This site asks a binder to cover a greasy helical surface without mishandling the charges around it. The target offers leucines, isoleucine, valine and methionine (M11, L15, I18, L19, L24, L28, V31), which favor nonpolar partners. Among and beside them sit R4, K5, E8, R32 and E35, which favor opposite charges or hydrogen bonds, and G12 and G27, where there is little side chain to meet. The binder is a 90-residue helical miniprotein that faces this surface with its helices 2, 3 and 4.

The target is an RNA-binding protein from Aureitalea marina, possibly shown as a single domain: MAKRKRSEQSMGDALNEILGKGPLSRGLDKVRVAEAWNAVMGPAIEKYTDRIYLENQTLYVSLSSSVLREELSYGREKIVRLLNEQLEKELVKELVLR
The starting binder, which is the first baseline: SASEELRERLKAFKADLKASAERFAGENPRKAKAFAALEKLVSELEKLFRLDPEELAEYQDALDKLEQVYDHIADGDNERLIDQVIKAAQ

In silico complex, binder last:
Amino acid sequence: MAKRKRSEQSMGDALNEILGKGPLSRGLDKVRVAEAWNAVMGPAIEKYTDRIYLENQTLYVSLSSSVLREELSYGREKIVRLLNEQLEKELVKELVLR
Amino acid sequence: SASEELRERLKAFKADLKASAERFAGENPRKAKAFAALEKLVSELEKLFRLDPEELAEYQDALDKLEQVYDHIADGDNERLIDQVIKAAQ
């Protein structure tokens, strides 16, 4: 009983280290946020997205269309909310459009 | 090279996870869902490794751990781990 419970706990701890605490966790968050951007914004906006990266809870998105950049700037707070809803956690606090 | 070996190891594990998800789809849908979730996690690690390959030992350690998680789920005796894996890939 004790050995089996420790093994189950150890596997749960291993998952948490990979996803939330370990050295790769921030990198995985960046991959997941980029995927969330594409899912939330759709293929039309994905087409104009040149670069996307997350740093210190600020999501930086480079757009190849200045018109799109301006249009999206009016909805930055809504986009942040939709991204965090898609991710089911608060990874993004601010959106910077470049 | 060690980087090429890791890429092959990731690819092979993804294939095993896909096969296991398919094998259990009719017999144990929850276990199949867990294998699909692990495949998604391995795919995310593969994408990250392509973007940032520098810390090879960290990827090897993560993959070792995910393989151990796979083995425990394959034995069919850990419903809580299955639930954790499914949630982790959302």

Read every statement about binding here as a prediction drawn from modelled structures; nothing has been measured. Each trial changes the baseline, and its mutations are kept only if the variant is predicted to bind better.

Trial 1 makes K47→R/L48→A/A62→L. One would expect this variant to bind the target far more weakly than the baseline, which stays. On helix 2, K47 packs on target V31 and pairs with target E35, while L48 covers target L24, G27, L28 and V31. On helix 3, A62 touches target I18. The variant settles into no reliable pose. Shrinking L48 to alanine probably gives up nonpolar contact, though the three changes are not separated.

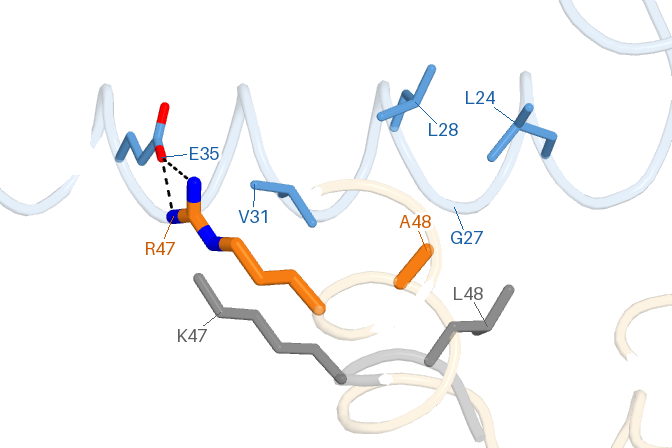
Mutations L48→A and K47→R near target L24, G27, L28, V31 and E35, with old side chains gray, new ones orange and target residues blue. Each close-up shows one of several predicted models, with close polar atoms joined by dashes; the description keeps to bonds found in a majority of the models.

Trial 2 makes E44→Q/Q84→M/A88→V. If these are made, the binder is predicted to bind the target far worse, so the baseline stands. E44, on helix 2, forms a salt bridge with target R32 but also lies near the like charge of target E35. On helix 4, Q84 only brushes target G12 and L15, and the backbone of A88 hydrogen-bonds to target R32. No dependable pose emerges. Glutamine cannot keep E44's salt bridge, a plausible but unisolated cost.

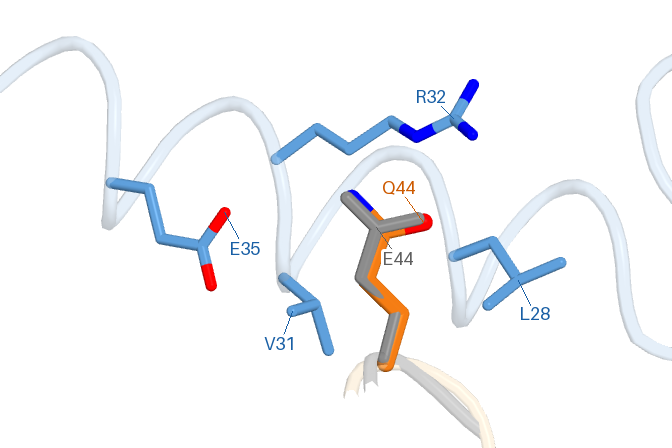
Mutation E44→Q, laid onto the earlier design's pose, near target L28, V31, R32 and E35.

Trial 3 makes V69→D/L81→F/Q84→R. Under these mutations the predicted affinity moves sharply downward, and the baseline is unchanged. V69 on helix 3 and L81 on helix 4 both pack on target M11, with Q84 at the edge near target G12 and L15. The model no longer places the binder with confidence. Aspartate puts a charge where V69 met a nonpolar side chain, which may contribute.

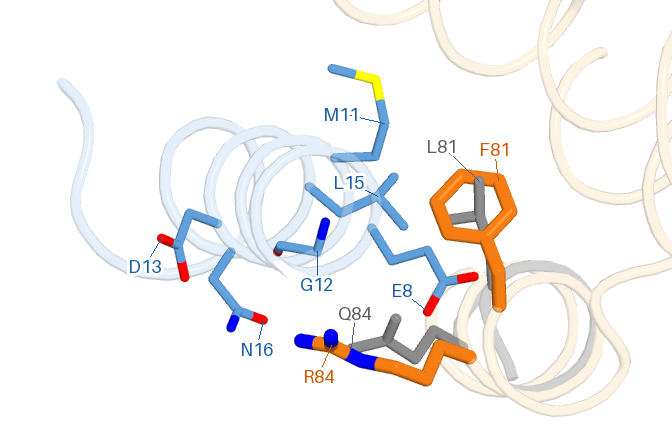
Mutations Q84→R and L81→F, laid onto the earlier design's pose, near target E8, M11, G12, D13, L15 and N16.

Trial 4 makes E44→Q/L66→I/H72→Y. Per the modelling, the set appears to compromise binding badly, and the baseline holds. E44 pairs with target R32; L66, on helix 3, packs on target I18; H72, further along that helix, packs on target M11 and hydrogen-bonds to target S7. None of these contacts can be read from the variant, whose pose is unreliable. Losing E44's charge is again a possible cause, but tyrosine and isoleucine are not cleared or blamed.

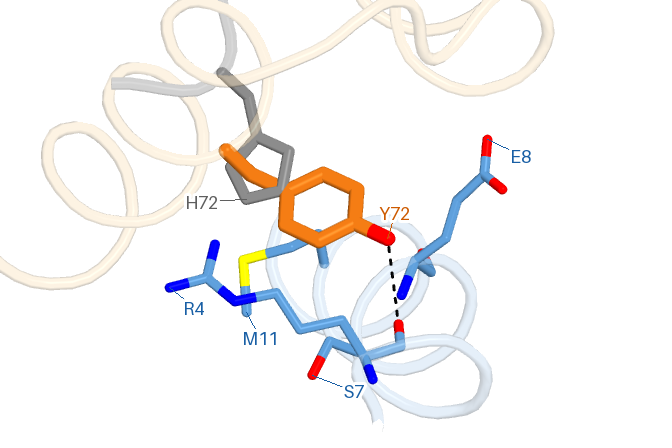
Mutation H72→Y near target R4, S7, E8 and M11.

Trial 5 makes K47→L alone. With it in place, the binder is predicted to outbind the baseline, and L47 is carried forward. The lysine's salt bridge with target E35 disappears, but leucine still packs on target V31, and neighboring E44 now packs on E35. The likely reason is that a nonpolar side chain suits V31 well enough to offset the lost ion pair.

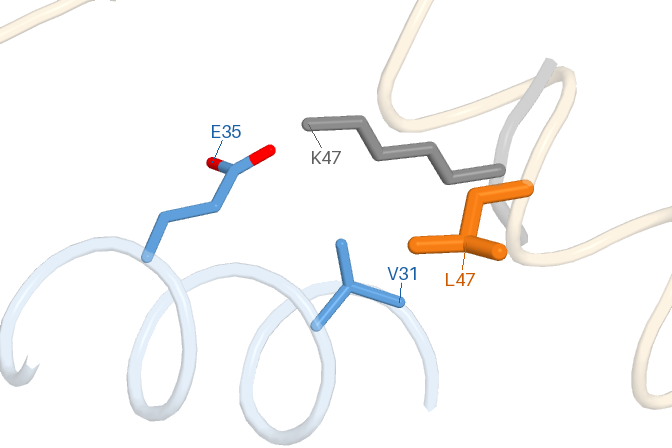
Mutation K47→L near target V31 and E35.

Trial 6 makes L45→R/E58→P/L66→A/A88→R. One would expect this variant to bind far more weakly than the baseline, which remains. L45 lightly touches target L24 and L28, E58 packs on target P23 and L24, L66 covers target I18, and A88 holds target R32 through its backbone. The prediction yields no trustworthy pose. Proline commonly disrupts helices, and position 58 is in helix 3, so that is one suspect among four.

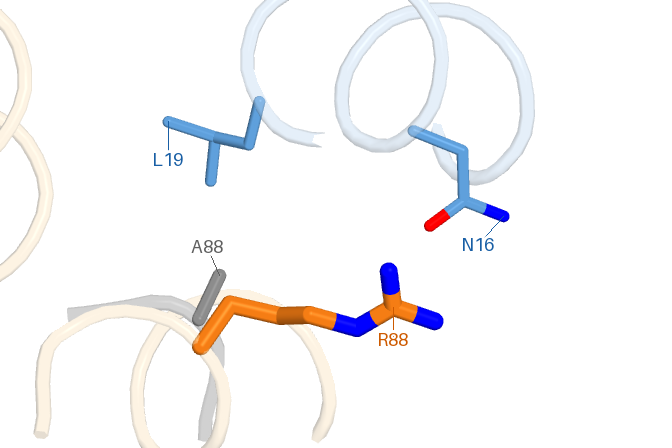
Mutation A88→R, laid onto the earlier design's pose, near target N16 and L19.

Trial 7 makes L66→Y alone. If it is made, the binder is predicted to bind the target about equally well, so the baseline is kept. The side chain trades target I18 for target L15 and L19. Elsewhere, K40 gains a salt bridge with target E35 but comes near the like charge of target R32, while E44 and E58 lose some packing. These gains and losses seem to balance.

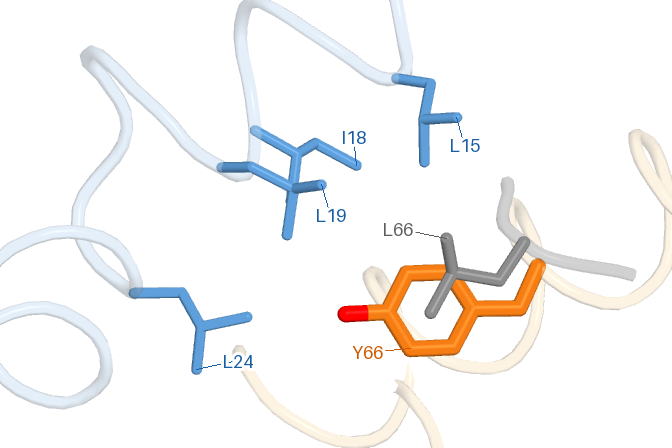
Mutation L66→Y near target L15, I18, L19 and L24.

Trial 8 makes K40→L/L41→E/N78→V. Under this set the predicted affinity drops steeply, and the baseline stays. On helix 2, K40 grazes target E35 and L41 packs on target L19; N78, in the loop before helix 4, packs on target E8. No pose can be relied on afterward. Glutamate in place of L41 sets a charge against a leucine, a likely but unproven fault.

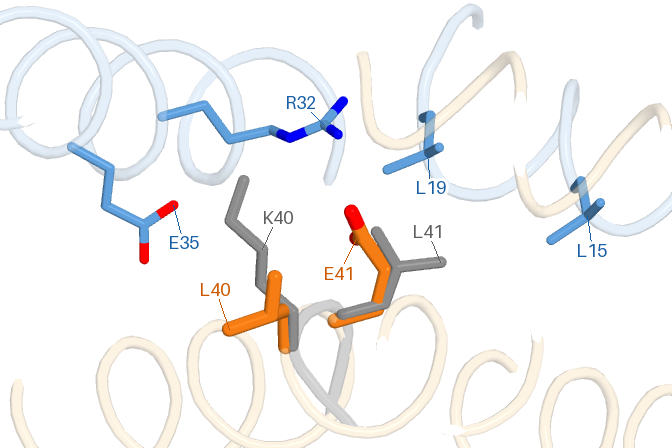
Mutations L41→E and K40→L, laid onto the earlier design's pose, near target L15, L19, R32 and E35.

Trial 9 makes D52→E/N78→A/E79→D. Per the modelling, the set appears to boost binding, and all three mutations are carried forward. E52, in a loop, now lightly reaches target G27 and K30, where D52 had no lasting contact. A78 keeps only slight contact with target R4 and E8, and D79 still grazes E8. The longer acidic side chain near K30 may help, but the contacts are too light to settle the matter.

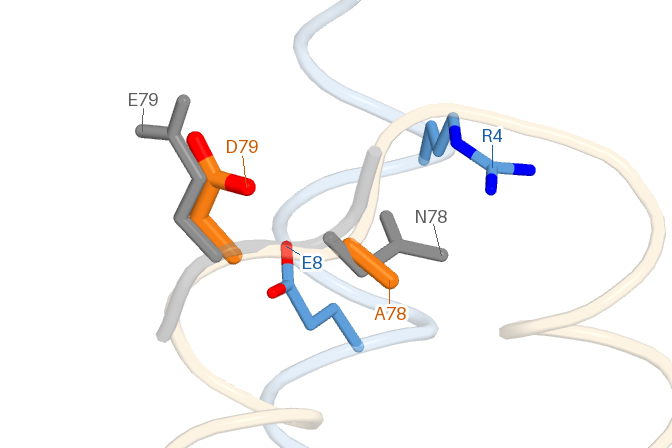
Mutations N78→A and E79→D near target R4 and E8.

Trial 10 makes Y59→W/K87→E/Q90→L. With these in place, the binder is predicted to underperform the baseline by a wide margin, so none is kept. On helix 3, W59 keeps target L24 and adds P23, but neighboring E58 loses L24. Near the end of the chain, the light contacts of K87 and Q90 vanish. Those losses look too small to explain so large a drop.

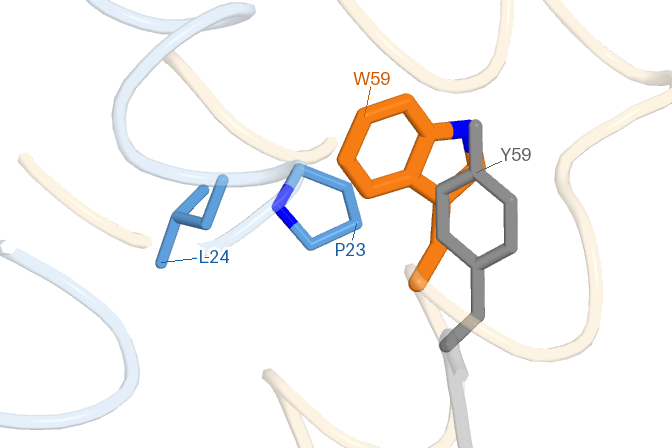
Mutation Y59→W near target P23 and L24.

Trial 11 makes L48→F/E58→Q/K87→S. One would expect this variant to bind the target far more weakly, and the baseline stays. F48 still packs on target L24, G27, L28 and V31, yet L41 loses target L19 and E44 loses its packing on target R32 and E35. Q58 keeps P23 but not L24. The larger phenylalanine may push helix 2 out of place, though the trial does not isolate it.

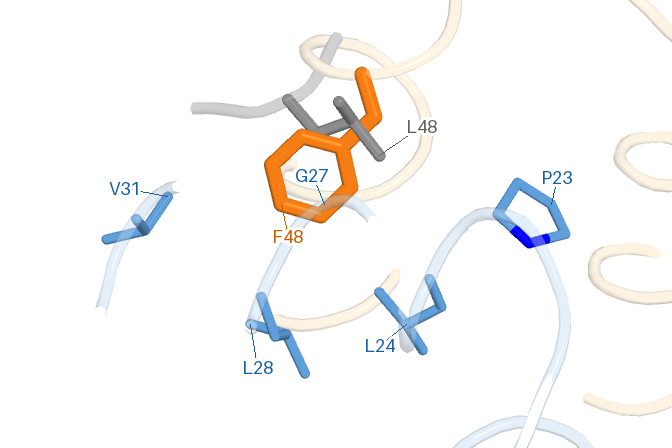
Mutation L48→F near target P23, L24, G27, L28 and V31.

Trial 12 makes E58→L/R80→I/A88→L. If these are made, the binder is predicted to bind the target better, and all three are carried forward. L58 keeps target P23 and L24 and adds I18. On helix 4, I80 packs on target K5 and E8 while its backbone still bonds to E8, and L88 keeps its backbone bond to target R32 while packing on L15, N16 and L19. Added nonpolar contact is the likely gain, shared among the three, even though L48 loses some packing.

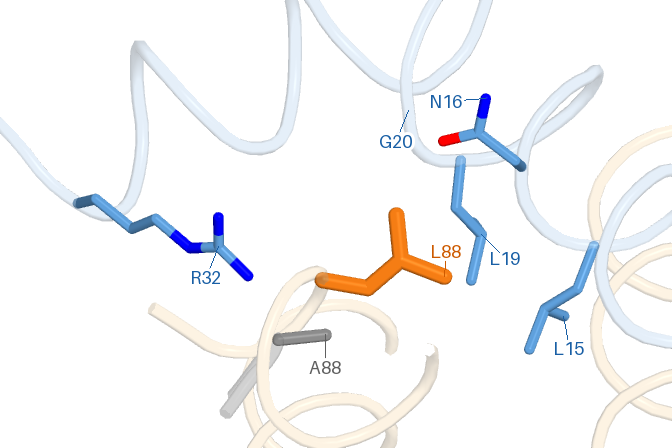
Mutation A88→L near target L15, N16, L19, G20 and R32.

Trial 13 makes L47→K/K65→L/H72→Y/K87→R. Under this set the predicted affinity moves upward, and all four are carried forward. K47 is back, packing on target V31 and pairing with target E35. L65, on helix 3, extends its packing from target A14 to L15 and I18. Y72 keeps the backbone bond to target R4, adds a side-chain bond to R4's backbone, and reaches target E8. R87 has no lasting contact. Better nonpolar cover from L65 is a reasonable cause, but credit stays shared.

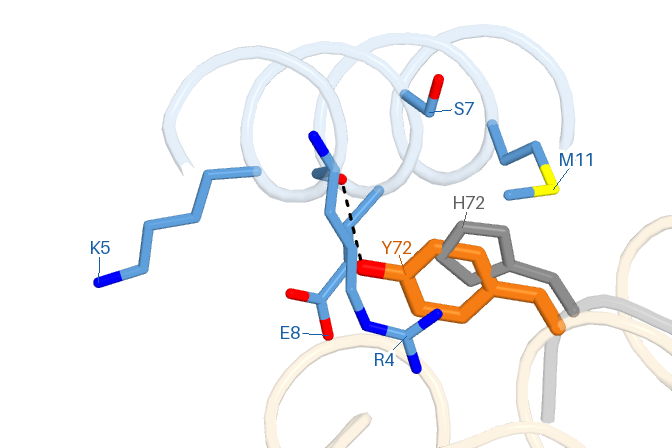
Mutation H72→Y near target R4, K5, S7, E8 and M11.

Trial 14 makes A78→T/V85→R/A89→S. Per the modelling, the set appears to compromise binding severely, so the baseline stands. On helix 4, R85 replaces a light touch on target L15 with a salt bridge to target D13 and a side-chain bond to G12's backbone, and S89 gains a backbone bond to target R32. Yet Y72 loses both hydrogen bonds to target R4. The contacts show gains as well as losses and do not fully explain the fall.

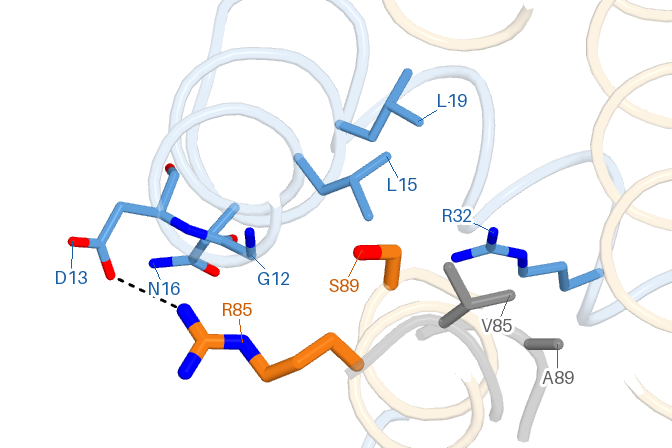
Mutations V85→R and A89→S near target G12, D13, L15, N16, L19 and R32.

Trial 15 makes Q84→L alone. With it in place, the binder is predicted to underperform the baseline by far, and Q84 is retained. Glutamine's side chain bonds to the backbone of target G12 and packs on G12 and L15. Leucine cannot make that bond, and the whole binder shifts to another pose, where L84 meets target P23 and L24. Loss of the polar anchor is the likely reason.

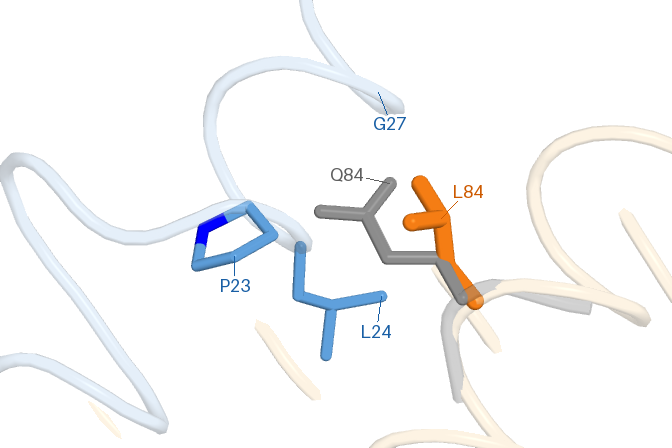
Mutation Q84→L near target P23, L24 and G27, with the old binder laid onto the new pose.

Trial 16 makes K47→R/L48→H/V69→H/I80→T. One would expect this variant to bind far more weakly than the baseline, which stays. R47 keeps both the packing on target V31 and the salt bridge with target E35. H48 loses V31 and keeps only G27, H69 adds target M11 to L15, and T80 loses its backbone bond to target E8. Putting more polar side chains at 48 and 80 probably weakens nonpolar packing, but the shares are unknown.

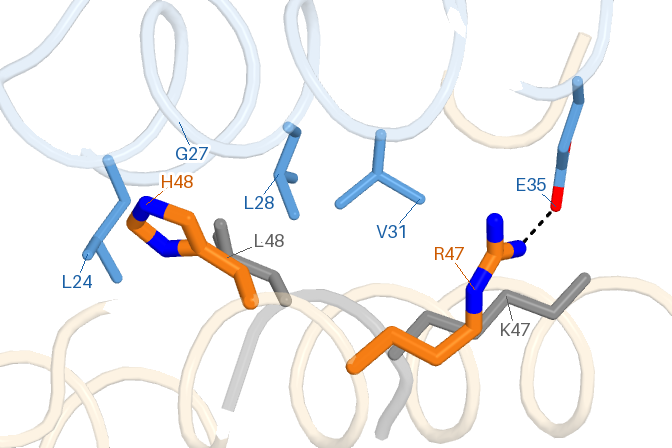
Mutations L48→H and K47→R near target L24, G27, L28, V31 and E35.

Trial 17 makes L48→F/L66→N/Y72→F/Q84→I. If these are made, the binder is predicted to bind the target far worse, and the baseline remains. The pose changes: F72 leaves target R4, E8 and M11 for L28, V31, R32 and E35, while I84 trades target G12 and L15 for P23 and L24. Neither phenylalanine nor isoleucine can form the side-chain hydrogen bonds that Y72 and Q84 make, a plausible part of the loss.

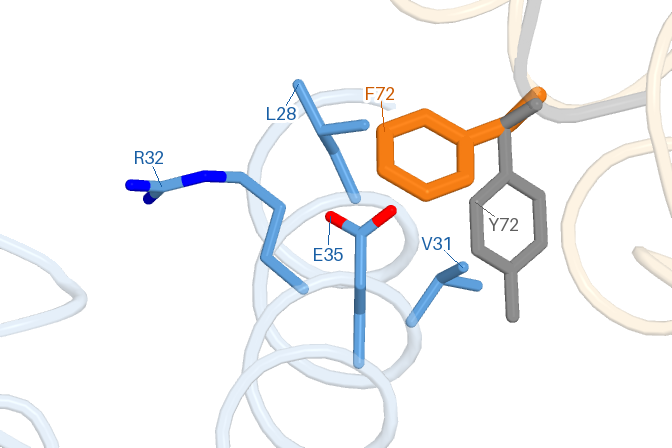
Mutation Y72→F near target L28, V31, R32 and E35, with the old binder laid onto the new pose.

Trial 18 makes K47→Y alone. Under it the predicted affinity moves downward, and K47 stays. Tyrosine still packs on target V31 but has no charge to pair with target E35. L45 and L66 pick up packing on target L19 and L15, while L45 loses L28, V69 loses L15, and G76 loses its backbone bond to target R4. The missing salt bridge is the simplest explanation.

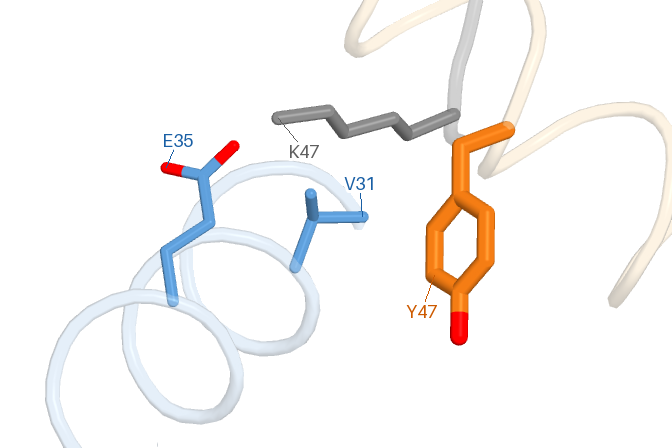
Mutation K47→Y near target V31 and E35.

The overall best is therefore the baseline set in trial 13, predicted to bind far better than the starting binder. It differs from the start at positions 52, 58, 65, 72, 78, 79, 80, 87 and 88: SASEELRERLKAFKADLKASAERFAGENPRKAKAFAALEKLVSELEKLFRLEPEELALYQDALDLLEQVYDYIADGDADILIDQVIRLAQ

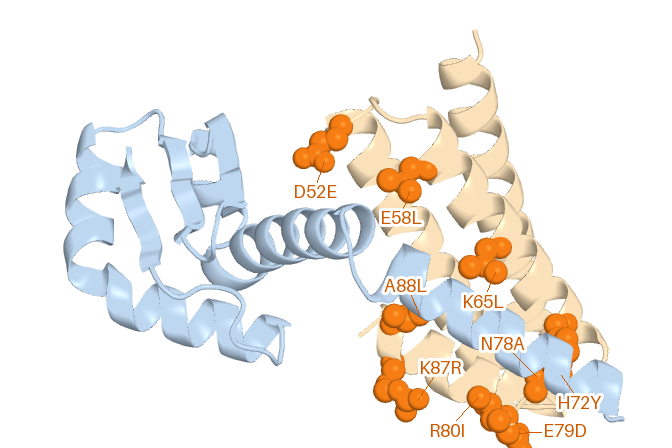
The whole final complex, with the target pale blue, the binder pale orange and the side chains that differ from the start shown as orange spheres.

The predictions favor a binder that covers the target's greasy surface and keeps a few exact polar contacts. L48, L58, L65, L66, V69 and L88 supply nonpolar cover. Leucine at 58, 65 and 88 arrives only in successful sets, so its individual worth is unproven. At 48, alanine, phenylalanine and histidine all appear in failed sets, which argues for keeping leucine. Position 66 tolerates tyrosine when changed alone.

The clearest polar lesson is Q84: leucine alone there is predicted to be very costly, so keep a side chain that can bond to G12's backbone. Y72 makes a similar contact with R4's backbone, and it belongs to one failed set as well as the winning one. E44 suits R32, and both sets that neutralize it fail, though never in isolation. Position 47 needs to pack on V31. Lysine adds a pair with E35, leucine beats it in the starting design, and tyrosine does worse than lysine in the final one, so the best choice depends on its surroundings.

Avoid placing charge against the leucines and M11, proline within helix 3, and greasy replacements for Q84. Above all, do not count contacts alone: trial 14 gains a salt bridge and is still predicted to bind far worse.